# Antibody replacements against a Methylovulum integrase

The target is an integrase from Methylovulum: MSILADEIRRLAHRYVRKGGKAHRRKQVQKLLLFVAWVETQEPVGHPARLGKRHVIGFWRAHDGLSDKTRYGYWLALCVLWGWLDKPGKPPRPFLRG

The starting antibody Fv, numbered sequentially along each chain, is: VH: EVQLQESGPSLVKPSQTLSLTCSVTGDSEIVPFWNWIRKFPGNKLEYMGYIFVTGFTNYNPSLKSRISITRDTSKNQYYLQLNSVTTEDTATYYCARSGSTGAMDYWGQGTTLTVSS VL: DVLMTQTPLSLPVSLGDQASISCRSSQSLDYEGADIYLEWYLQKPGQSPKLLIYKVSNRASGVPDRFSGSGSGTDFTLKISRVEAEDLGVYYCFQRLMGRYTFGAGTKLELK

Computed backbone of the complex, before any changes:
């Protein structure tokens, strides 16, 4: 049981409640994948400690994913940034066409 | 229920490449990652590395020049390659699944490899 | 690398005894107040290792409550309140700090 995964599900509760929201559920799945990956690298006790270095690390670790796939993760991370009241937007993926 | 089974040769000559397969059956309820571990004669365990569900790999630094972990998601199979083996690579090899806690909650039965001329 | 030192390497017991196994890490496993990823595994003869304890003190599913884990920093302990025959085997501690995953050398729990 991951503290980060539980908090992601808690924050996502209202975001995915309505039917026809397959896009939003897929975004939450990407966030669950992101935090699970972060936890293979270091312990994180609370979602508020997720930051730029974790997102940059994720891009570096996943530089083999397509630009479209990484953009999908970035959009999901933008939702997370909003939930956490972080200023600005998360770091963008490295685009090489 | 999740089950893992290692397979591959039981004997390999020095300088050859060891190739092992971990076959996984049963339901997966959590985003997992897949670990390889070996047990030497004398009961010492060594963590070798993992492959995450995204394809990201992390290797024990002592093995990083010789190890490769790959997967075929359509077959639910995970592969270990270890290059340039020596008699010191003689061990029982295990694959193990890490669930949401990160802990290795399911292990294969293990497969014993001997490296001998 | 984080070195995990287990003591004792061999622990002879009588059934019903309390057993205590120590695991010491070469550096603190604390990181910014987060959970400590310290685990205990048991390997019985002829079997694969099985998870007993994760995050220092949490029992895995199906593990009896006679097993308990504790510790912080560099010092961690597994206790068995009343040893049963099924508890015999080799116990390993394991840590996952900053992507560096290492086992202790093992402690053999055996009958006197």
């Amino acid at each position: 049981m991951s503290i980060l995964a539980d908090e992601i599900r808690r924050l996502a509760h209202r975001y995915v409640r309505k039917g026809g929201k397959a896009h939003r559920r897929k975004q939450v799945q990407k966030l669950l994948l992101f935090v699970a990956w972060v936890e293979t690298q270091e312990p994180v006790g609370h979602p508020a400690r997720l930051g730029k270095r974790h997102v940059i690390g994720f891009w570096r670790a996943h530089d083999g994913l397509s630009d479209k796939t990484r953009y999908g993760y970035w959009l999901a991370l933008c939702v997370l940034w909003g939930w956490l009241d972080k200023p600005g937007k998360p770091p963008r993926p490295f685009l090489r066409g | 229920e999740v089950q893992l089974q290692e397979s591959g040769p039981s004997l390999v000559k020095p300088s050859q490449t060891l190739s092992l397969t971990c076959s996984v059956t049963g339901d997966s309820e959590i985003v997992p990652f897949w670990n390889w571990i070996r047990k030497f004669p004398g009961n010492k365990l060594e963590y070798m590395g993992y492959i995450f569900v995204t394809g990201f790999t992390n290797y024990n630094p002592s093995l990083k020049s010789r190890i490769s972990i790959t997967r075929d998601t359509s077959k639910n199979q995970y592969y270990l390659q270890l290059n340039s083996v020596t008699t010191e690579d003689t061990a029982t090899y295990y694959c193990a699944r890490s669930g949401s806690t990160g802990a290795m909650d399911y292990w294969g039965q293990g497969t014993t490899l001997t490296v001998s001329s | 690398d984080v070195l995990m030192t287990q003591t004792p390497l061999s622990l002879p017991v009588s059934l019903g005894d309390q057993a205590s196994i120590s695991c010491r890490s070469s550096q603190s496993l604390d990181y910014e107040g987060a959970d400590i990823y310290l685990e205990w595994y048991l390997q019985k003869p002829g079997q694969s290792p099985k998870l007993l304890i994760y995050k220092v003190s949490n029992r895995a599913s199906g593990v009896p409550d006679r097993f308990s884990g504790s510790g912080s920093g560099t010092d961690f302990t597994l206790k068995i309140s009343r040893v049963e025959a099924e508890d015999l085997g080799v116990y390993y501690c394991f840590q996952r700090l900053m992507g560096r995953y290492t086992f202790g050398a093992g402690t053999k729990l055996e009958l006197k």

Every structure here is predicted, and every effect rests on a computed assessment of the interface rather than a measurement.

## Heavy-chain F52L and S100N, light-chain A34P

Are these replacements likely to harm binding? Yes, the predicted harm is large, and the starting design remains the parent.

In the parent, heavy-chain F52 lies against target L33, A36, W37 and T40, heavy-chain S100 hydrogen-bonds to the backbone of target M1, and light-chain A34 rests on target P43 and V44. The variant cannot be placed reliably on the target, and the damage cannot be assigned to any single replacement.

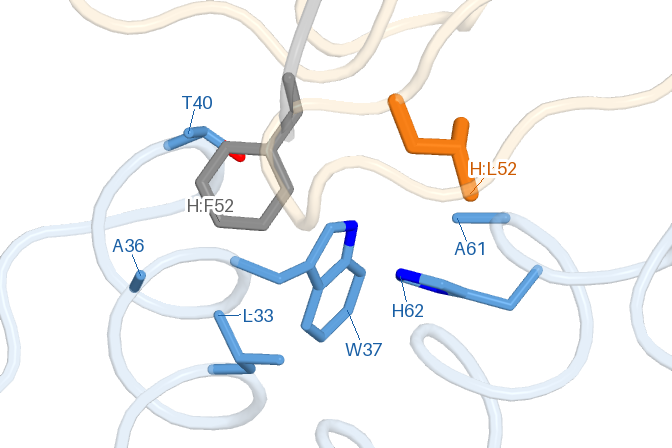
Heavy-chain F52L, with the old side chain gray, the new one orange, and target residues including L33, A36, W37 and T40 blue. Each close-up shows one of several predicted models, with close polar atoms joined by dashes; only those that persist from model to model count as bonds in the text.

## Heavy-chain V31I and F33G, light-chain G99D

Which way does binding move with these replacements? Downward, by prediction, so the parent stays.

Heavy-chain F33G removes the ring that meets target T40, and heavy-chain V31I loses a faint contact with target L33. Light-chain G99D gives up a backbone hydrogen bond with target Q41. Elsewhere, heavy-chain V53 leaves target L33, while light-chain D35 bonds to the backbone of target I3 but approaches the like-charged target E39. Any of the replacements could be responsible.

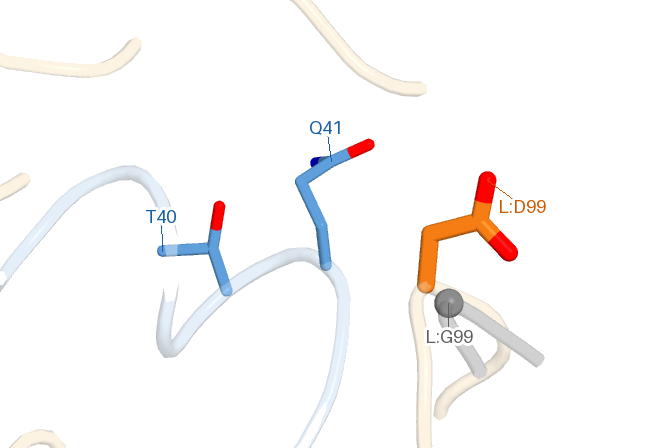
Light-chain G99D beside target T40 and Q41.

## Heavy-chain F52V

Would F52V alone compromise the binder's hold? Yes, it is expected to do so severely, and it is dropped.

Phenylalanine at this CDR-H2 position spans a largely hydrophobic helix face formed by target L33, A36, W37 and T40. With valine, no dependable binding arrangement emerges. Valine is also hydrophobic, so the site probably needs the reach or flat surface of the ring as well.

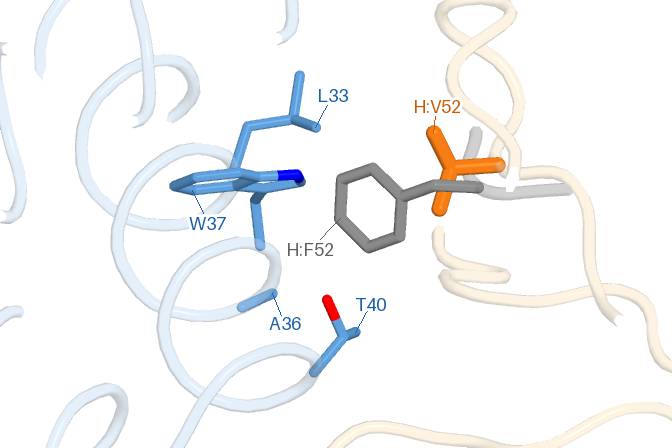
Heavy-chain F52V laid onto the parent's pose, with target L33, A36, W37 and T40.

## Light-chain M98R

Does M98R bring stronger binding than the parent's? No, predicted binding is about equal, and the parent is kept.

The CDR-L3 methionine only grazes target Q41 and E42. Arginine bonds to target Q41 backbone to backbone, which makes no use of its charge. Light-chain Y37 gains a hydrogen bond to target E39 while heavy-chain T101 loses contact with target M1, and these shifts may cancel.

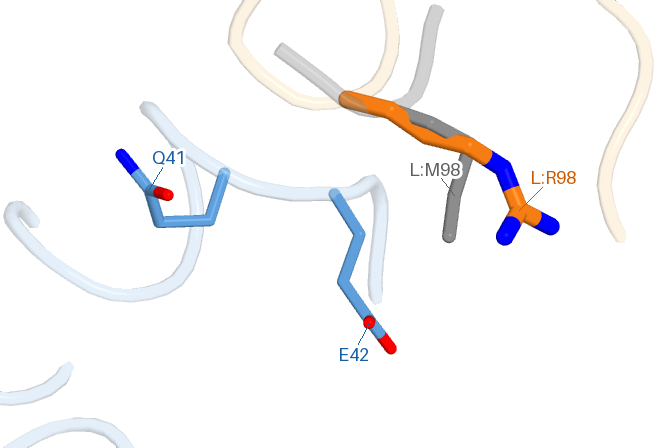
Light-chain M98R beside target Q41 and E42.

## Heavy-chain V53W

How is the outcome of V53W best characterised? As greatly impaired binding in the prediction, so valine stays.

This CDR-H2 valine sits against target L33, whereas the tryptophan variant has no trustworthy placement. The much larger side chain may not fit beside the helix, though there are no reliable new contacts to confirm this.

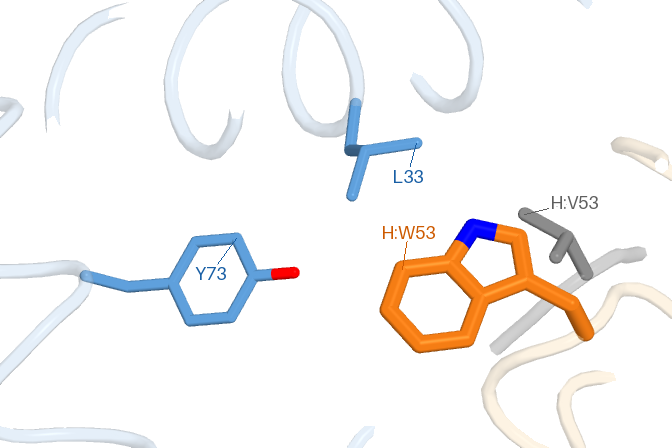
Heavy-chain V53W with target L33 and Y73.

## Light-chain G99S

Is G99S likely to harm binding? No, it is predicted to be neutral, and the parent is unchanged.

Glycine and serine make the same backbone hydrogen bond with target Q41, although heavy-chain T101 slips off target M1. A main-chain bond can survive a new side chain if the loop holds its shape, and this part of CDR-L3 apparently does not require glycine.

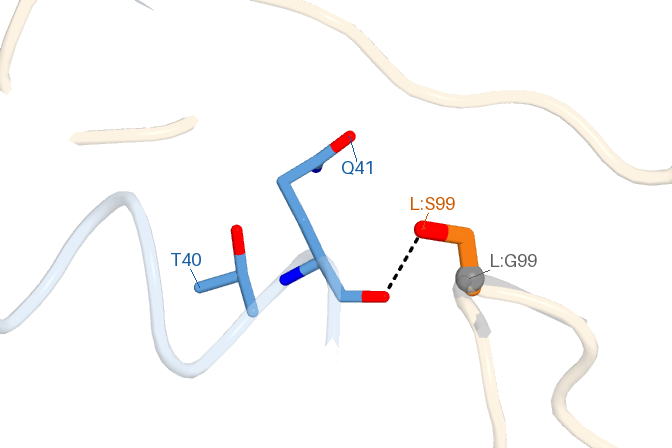
Light-chain G99S beside target T40 and Q41.

## Heavy-chain S98A and S100E, light-chain M98R

In which direction do these replacements move binding? Upward, by prediction, and this variant becomes the parent.

In CDR-H3, heavy-chain S100E trades a hydrogen bond to the backbone of target M1 for packing against target M1 and A5 and a salt bridge with target R9. Heavy-chain position 98 makes no lasting contact before or after, while light-chain R98 now leans on target P43.

Other contacts shift too. Heavy-chain V31 and F33 gain target L32 and A36 respectively, heavy-chain F52 loses target A36 and T40, and light-chain D35 nears target E39. The salt bridge is a plausible source of the gain, especially as M98R alone is neutral, but no variant isolates either heavy-chain replacement.

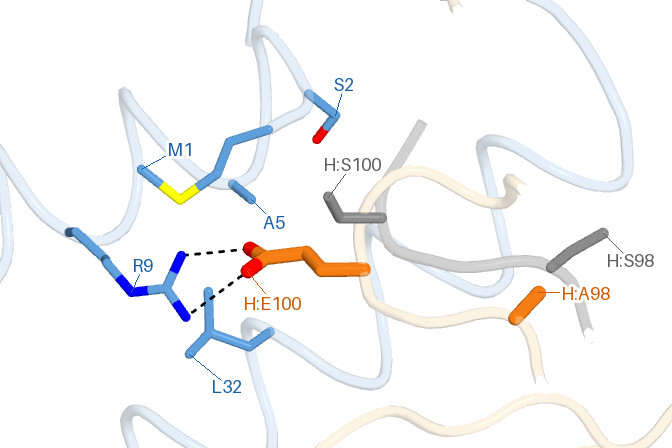
Heavy-chain S100E and S98A with target M1, S2, A5, R9 and L32.

## Heavy-chain T54A, light-chain D35R and Y101H

Would these replacements loosen the binder's hold? Yes, the modelled hold is far weaker, and none is kept.

In the parent, heavy-chain T54 hydrogen-bonds to target H62, light-chain D35 bonds to the backbone of target I3, and light-chain Y101 brushes target T40. Alanine lacks threonine's hydroxyl, whereas arginine might in principle suit the nearby target E39. With no credible bound structure for the variant, the separate effects remain unknown.

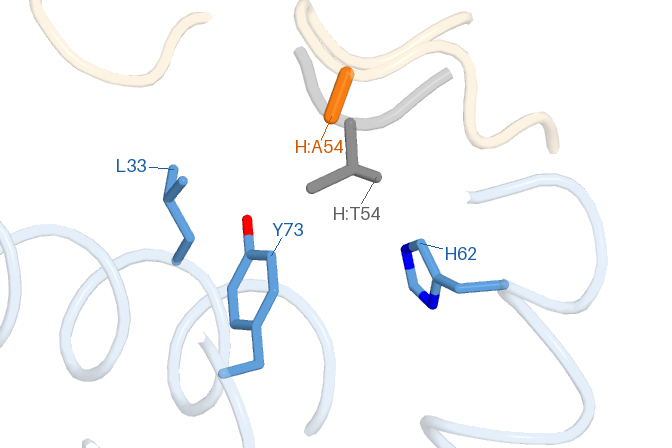
Heavy-chain T54A laid onto the parent's pose, with target L33, H62 and Y73.

## Heavy-chain Y50L

Does Y50L give stronger binding than the parent has? No, computed binding roughly matches it, and tyrosine stays.

This CDR-H2 tyrosine touches and hydrogen-bonds to target T40, while leucine makes no consistent contact. The bond therefore seems dispensable, perhaps because water can satisfy the same polar groups about as well.

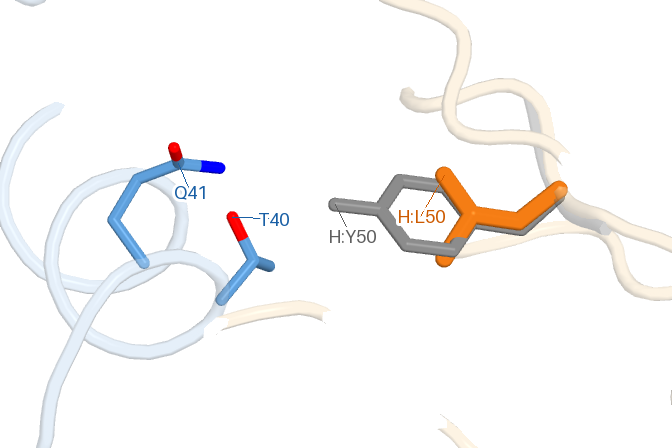
Heavy-chain Y50L near target T40 and Q41.

## Light-chain G99N

What is the binding outcome of G99N? Predicted binding improves, and the replacement is carried forward.

In the current parent, the glycine's backbone bonds to the backbone of target T40. Asparagine preserves that bond and also packs against T40. The added contact probably explains the gain, since serine, tried in an earlier parent, adds no such packing and is neutral.

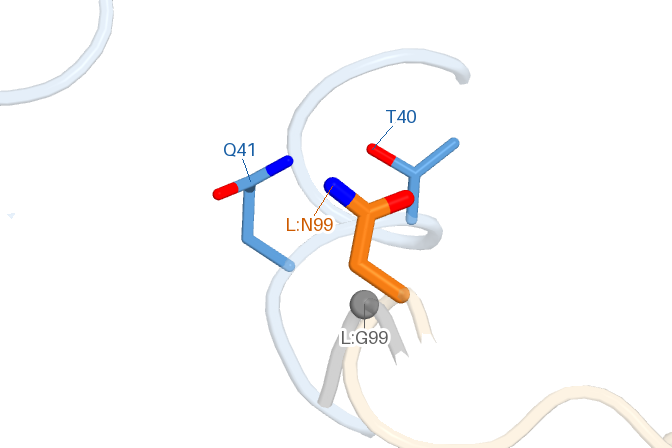
Light-chain G99N beside target T40 and Q41.

## Light-chain N99Y

Is N99Y likely to be harmful? Yes, it is predicted to harm binding, so asparagine remains.

Tyrosine keeps the backbone bond with target T40 but loses the packing there, and a new contact between light-chain R98 and target Q41 does not appear to compensate. The position seems to reward a side chain that fits against T40, which bulk alone does not ensure.

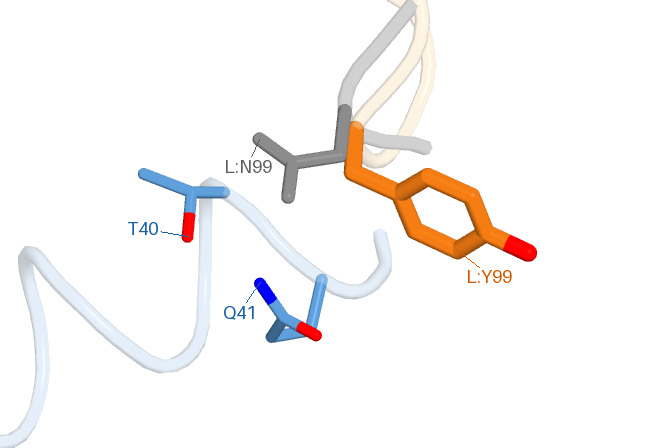
Light-chain N99Y beside target T40 and Q41.

## Heavy-chain P32T

Where does binding go with P32T? Upward in the prediction, making this variant the parent.

Neither proline nor threonine holds a contact with the target, but their neighbours rearrange. Heavy-chain I30 and T54 settle on target L33 as heavy-chain V53 leaves it, and heavy-chain V31 takes over target A36 from heavy-chain F33. Heavy-chain Y50 loses its hydrogen bond to target T40. Proline restricts the backbone, so replacing it may let CDR-H1 lie more snugly along the helix.

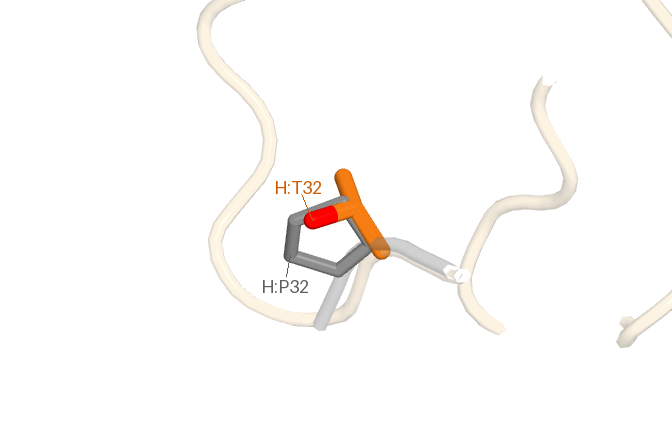
Heavy-chain P32T, with no target residue near enough to be drawn.

## Heavy-chain V31Y

Would V31Y compromise the hold on the target? Yes, the expected loss is large, and valine is retained.

Valine fits against target L32 and A36. Tyrosine reaches target Q29, L32 and L33 but gives up A36. Meanwhile, heavy-chain T54 loses target L33 and heavy-chain E100 loses target A5. The ring probably makes its own contacts at the expense of the surrounding fit.

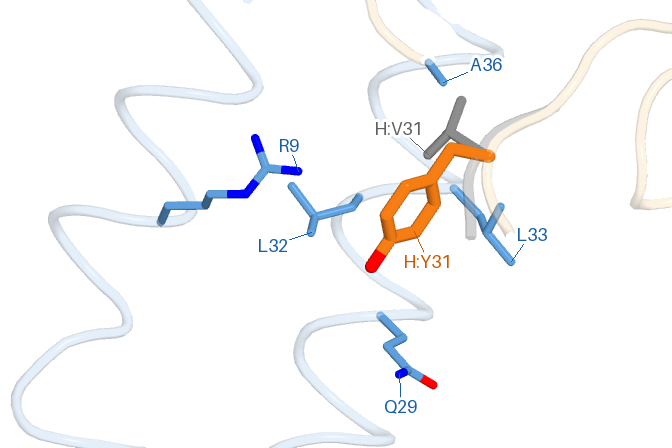
Heavy-chain V31Y with target R9, Q29, L32, L33 and A36.

## Light-chain E32S

Does E32S strengthen binding beyond the parent's? No, modelled binding is much the same, and the parent stands.

This CDR-L1 glutamate forms a salt bridge with target R49 in the starting design, but in the current parent it bonds to R49 through its backbone. Serine merely skims target G45, and heavy-chain V31 loses target A36. The glutamate's charge appears to contribute little in this setting.

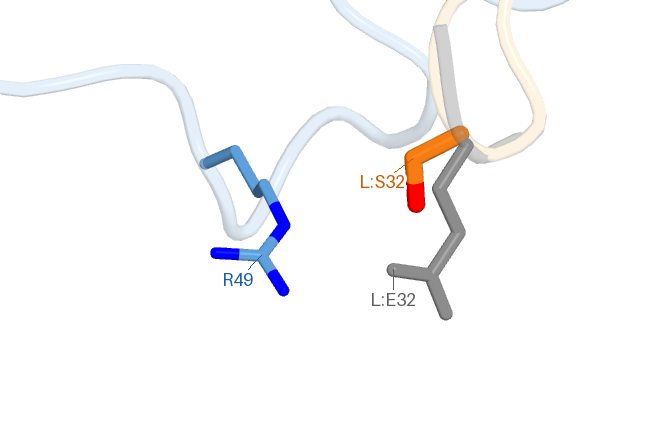
Light-chain E32S near target R49.

## Light-chain D35S

How does binding fare with D35S? It is predicted to be essentially unchanged, so the replacement is not adopted.

Aspartate lies against target I3 and bonds to its backbone, but also sits near the negatively charged target E39. Serine removes that repulsion along with most of the I3 contact, and light-chain E32 loses its bond to target R49. The relief and the losses plausibly offset each other.

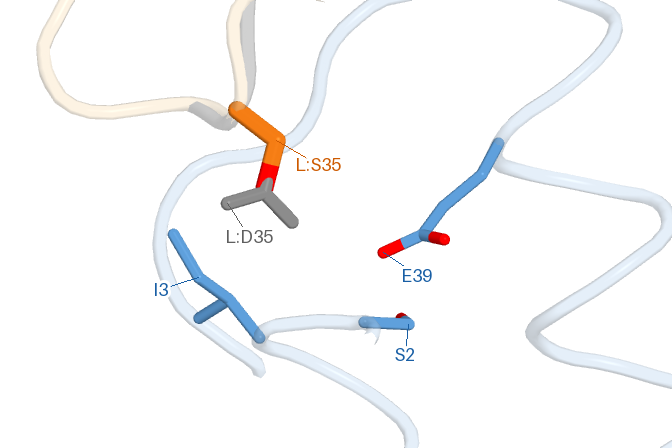
Light-chain D35S with target S2, I3 and E39.

## Heavy-chain F33E

Is F33E likely to hurt binding? Yes, predicted binding falls sharply, and phenylalanine stays.

The ring rests on target T40, which glutamate hardly reaches. Its CDR-H1 neighbours also let go: heavy-chain I30 loses target L33, and heavy-chain V31 loses target L32 and A36. New contacts with target T40 and Q41 from other loops do not rescue the variant. The ring probably helps seat the loop, a role that a charged side chain fills poorly beside a hydrophobic surface.

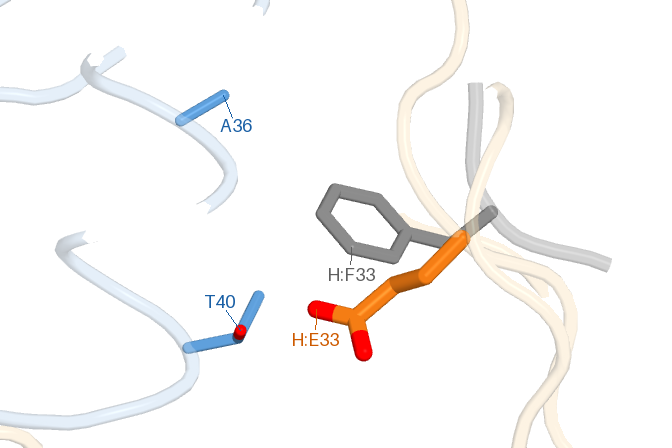
Heavy-chain F33E beside target A36 and T40.

## Heavy-chain F52D, light-chain G33Q and R98T

Which direction does binding take with these replacements? Steeply downward, by prediction, and the parent is kept.

In the parent, heavy-chain F52 covers target L33, A36 and W37, light-chain G33 lightly touches target I3 and G45, and light-chain R98 meets target P43. No reliable complex is predicted for the variant. Placing aspartate against a hydrophobic patch is a reasonable suspect given the F52V result, but the light-chain replacements may also contribute.

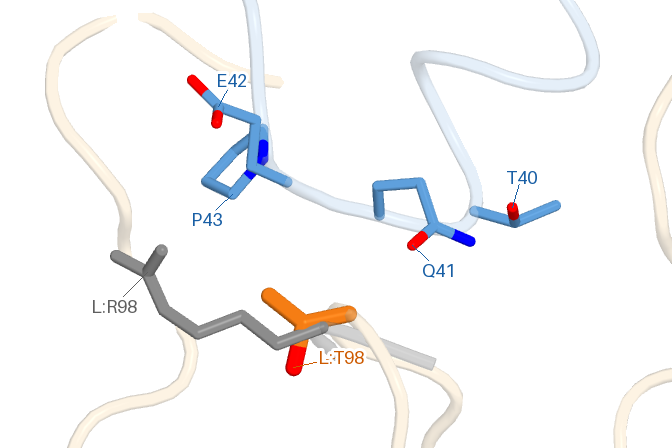
Light-chain R98T laid onto the parent's pose, with target T40, Q41, E42 and P43.

## Heavy-chain P32T, S98A and S100E with light-chain M98R and G99N

The best design overall carries these five replacements. Its interface is confidently modelled, and its predicted binding is far better than that of the starting design.

Its sequence is: VH: EVQLQESGPSLVKPSQTLSLTCSVTGDSEIVTFWNWIRKFPGNKLEYMGYIFVTGFTNYNPSLKSRISITRDTSKNQYYLQLNSVTTEDTATYYCARAGETGAMDYWGQGTTLTVSS VL: DVLMTQTPLSLPVSLGDQASISCRSSQSLDYEGADIYLEWYLQKPGQSPKLLIYKVSNRASGVPDRFSGSGSGTDFTLKISRVEAEDLGVYYCFQRLRNRYTFGAGTKLELK

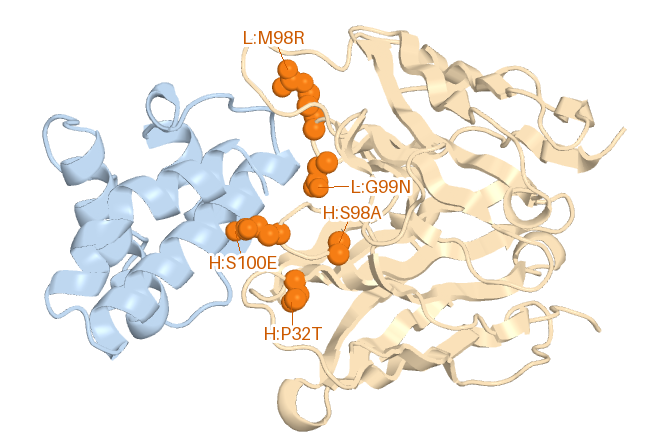
The whole final complex, with the target pale blue, the binder pale orange and the side chains that differ from the start as orange spheres.

What does this target want from a binder? The predictions favor close hydrophobic cover of the target helix from L32 to T40, with aromatic rings at heavy-chain 33 and 52 and compact aliphatic residues at heavy-chain 31 and 53. Heavy-chain I30, T54 and F56 extend this surface toward target Q29 and H62, although none is tested alone. Threonine is preferred to proline at heavy-chain 32, apparently for loop shape.

Around that core, the predictions favor asparagine at light-chain 99, where it both bonds to and packs against target T40. They also favor the combination that puts glutamate at heavy-chain 100 opposite target R9. Light-chain Y31, A34, L97 and R98 surround target P43, while heavy-chain 50 and light-chain 32 and 35 each tolerate a smaller residue.

The changes to avoid, according to the predictions, are shrinking heavy-chain F52, exchanging heavy-chain F33 for an acidic residue, and putting large aromatic side chains at heavy-chain 31, heavy-chain 53 or light-chain 99.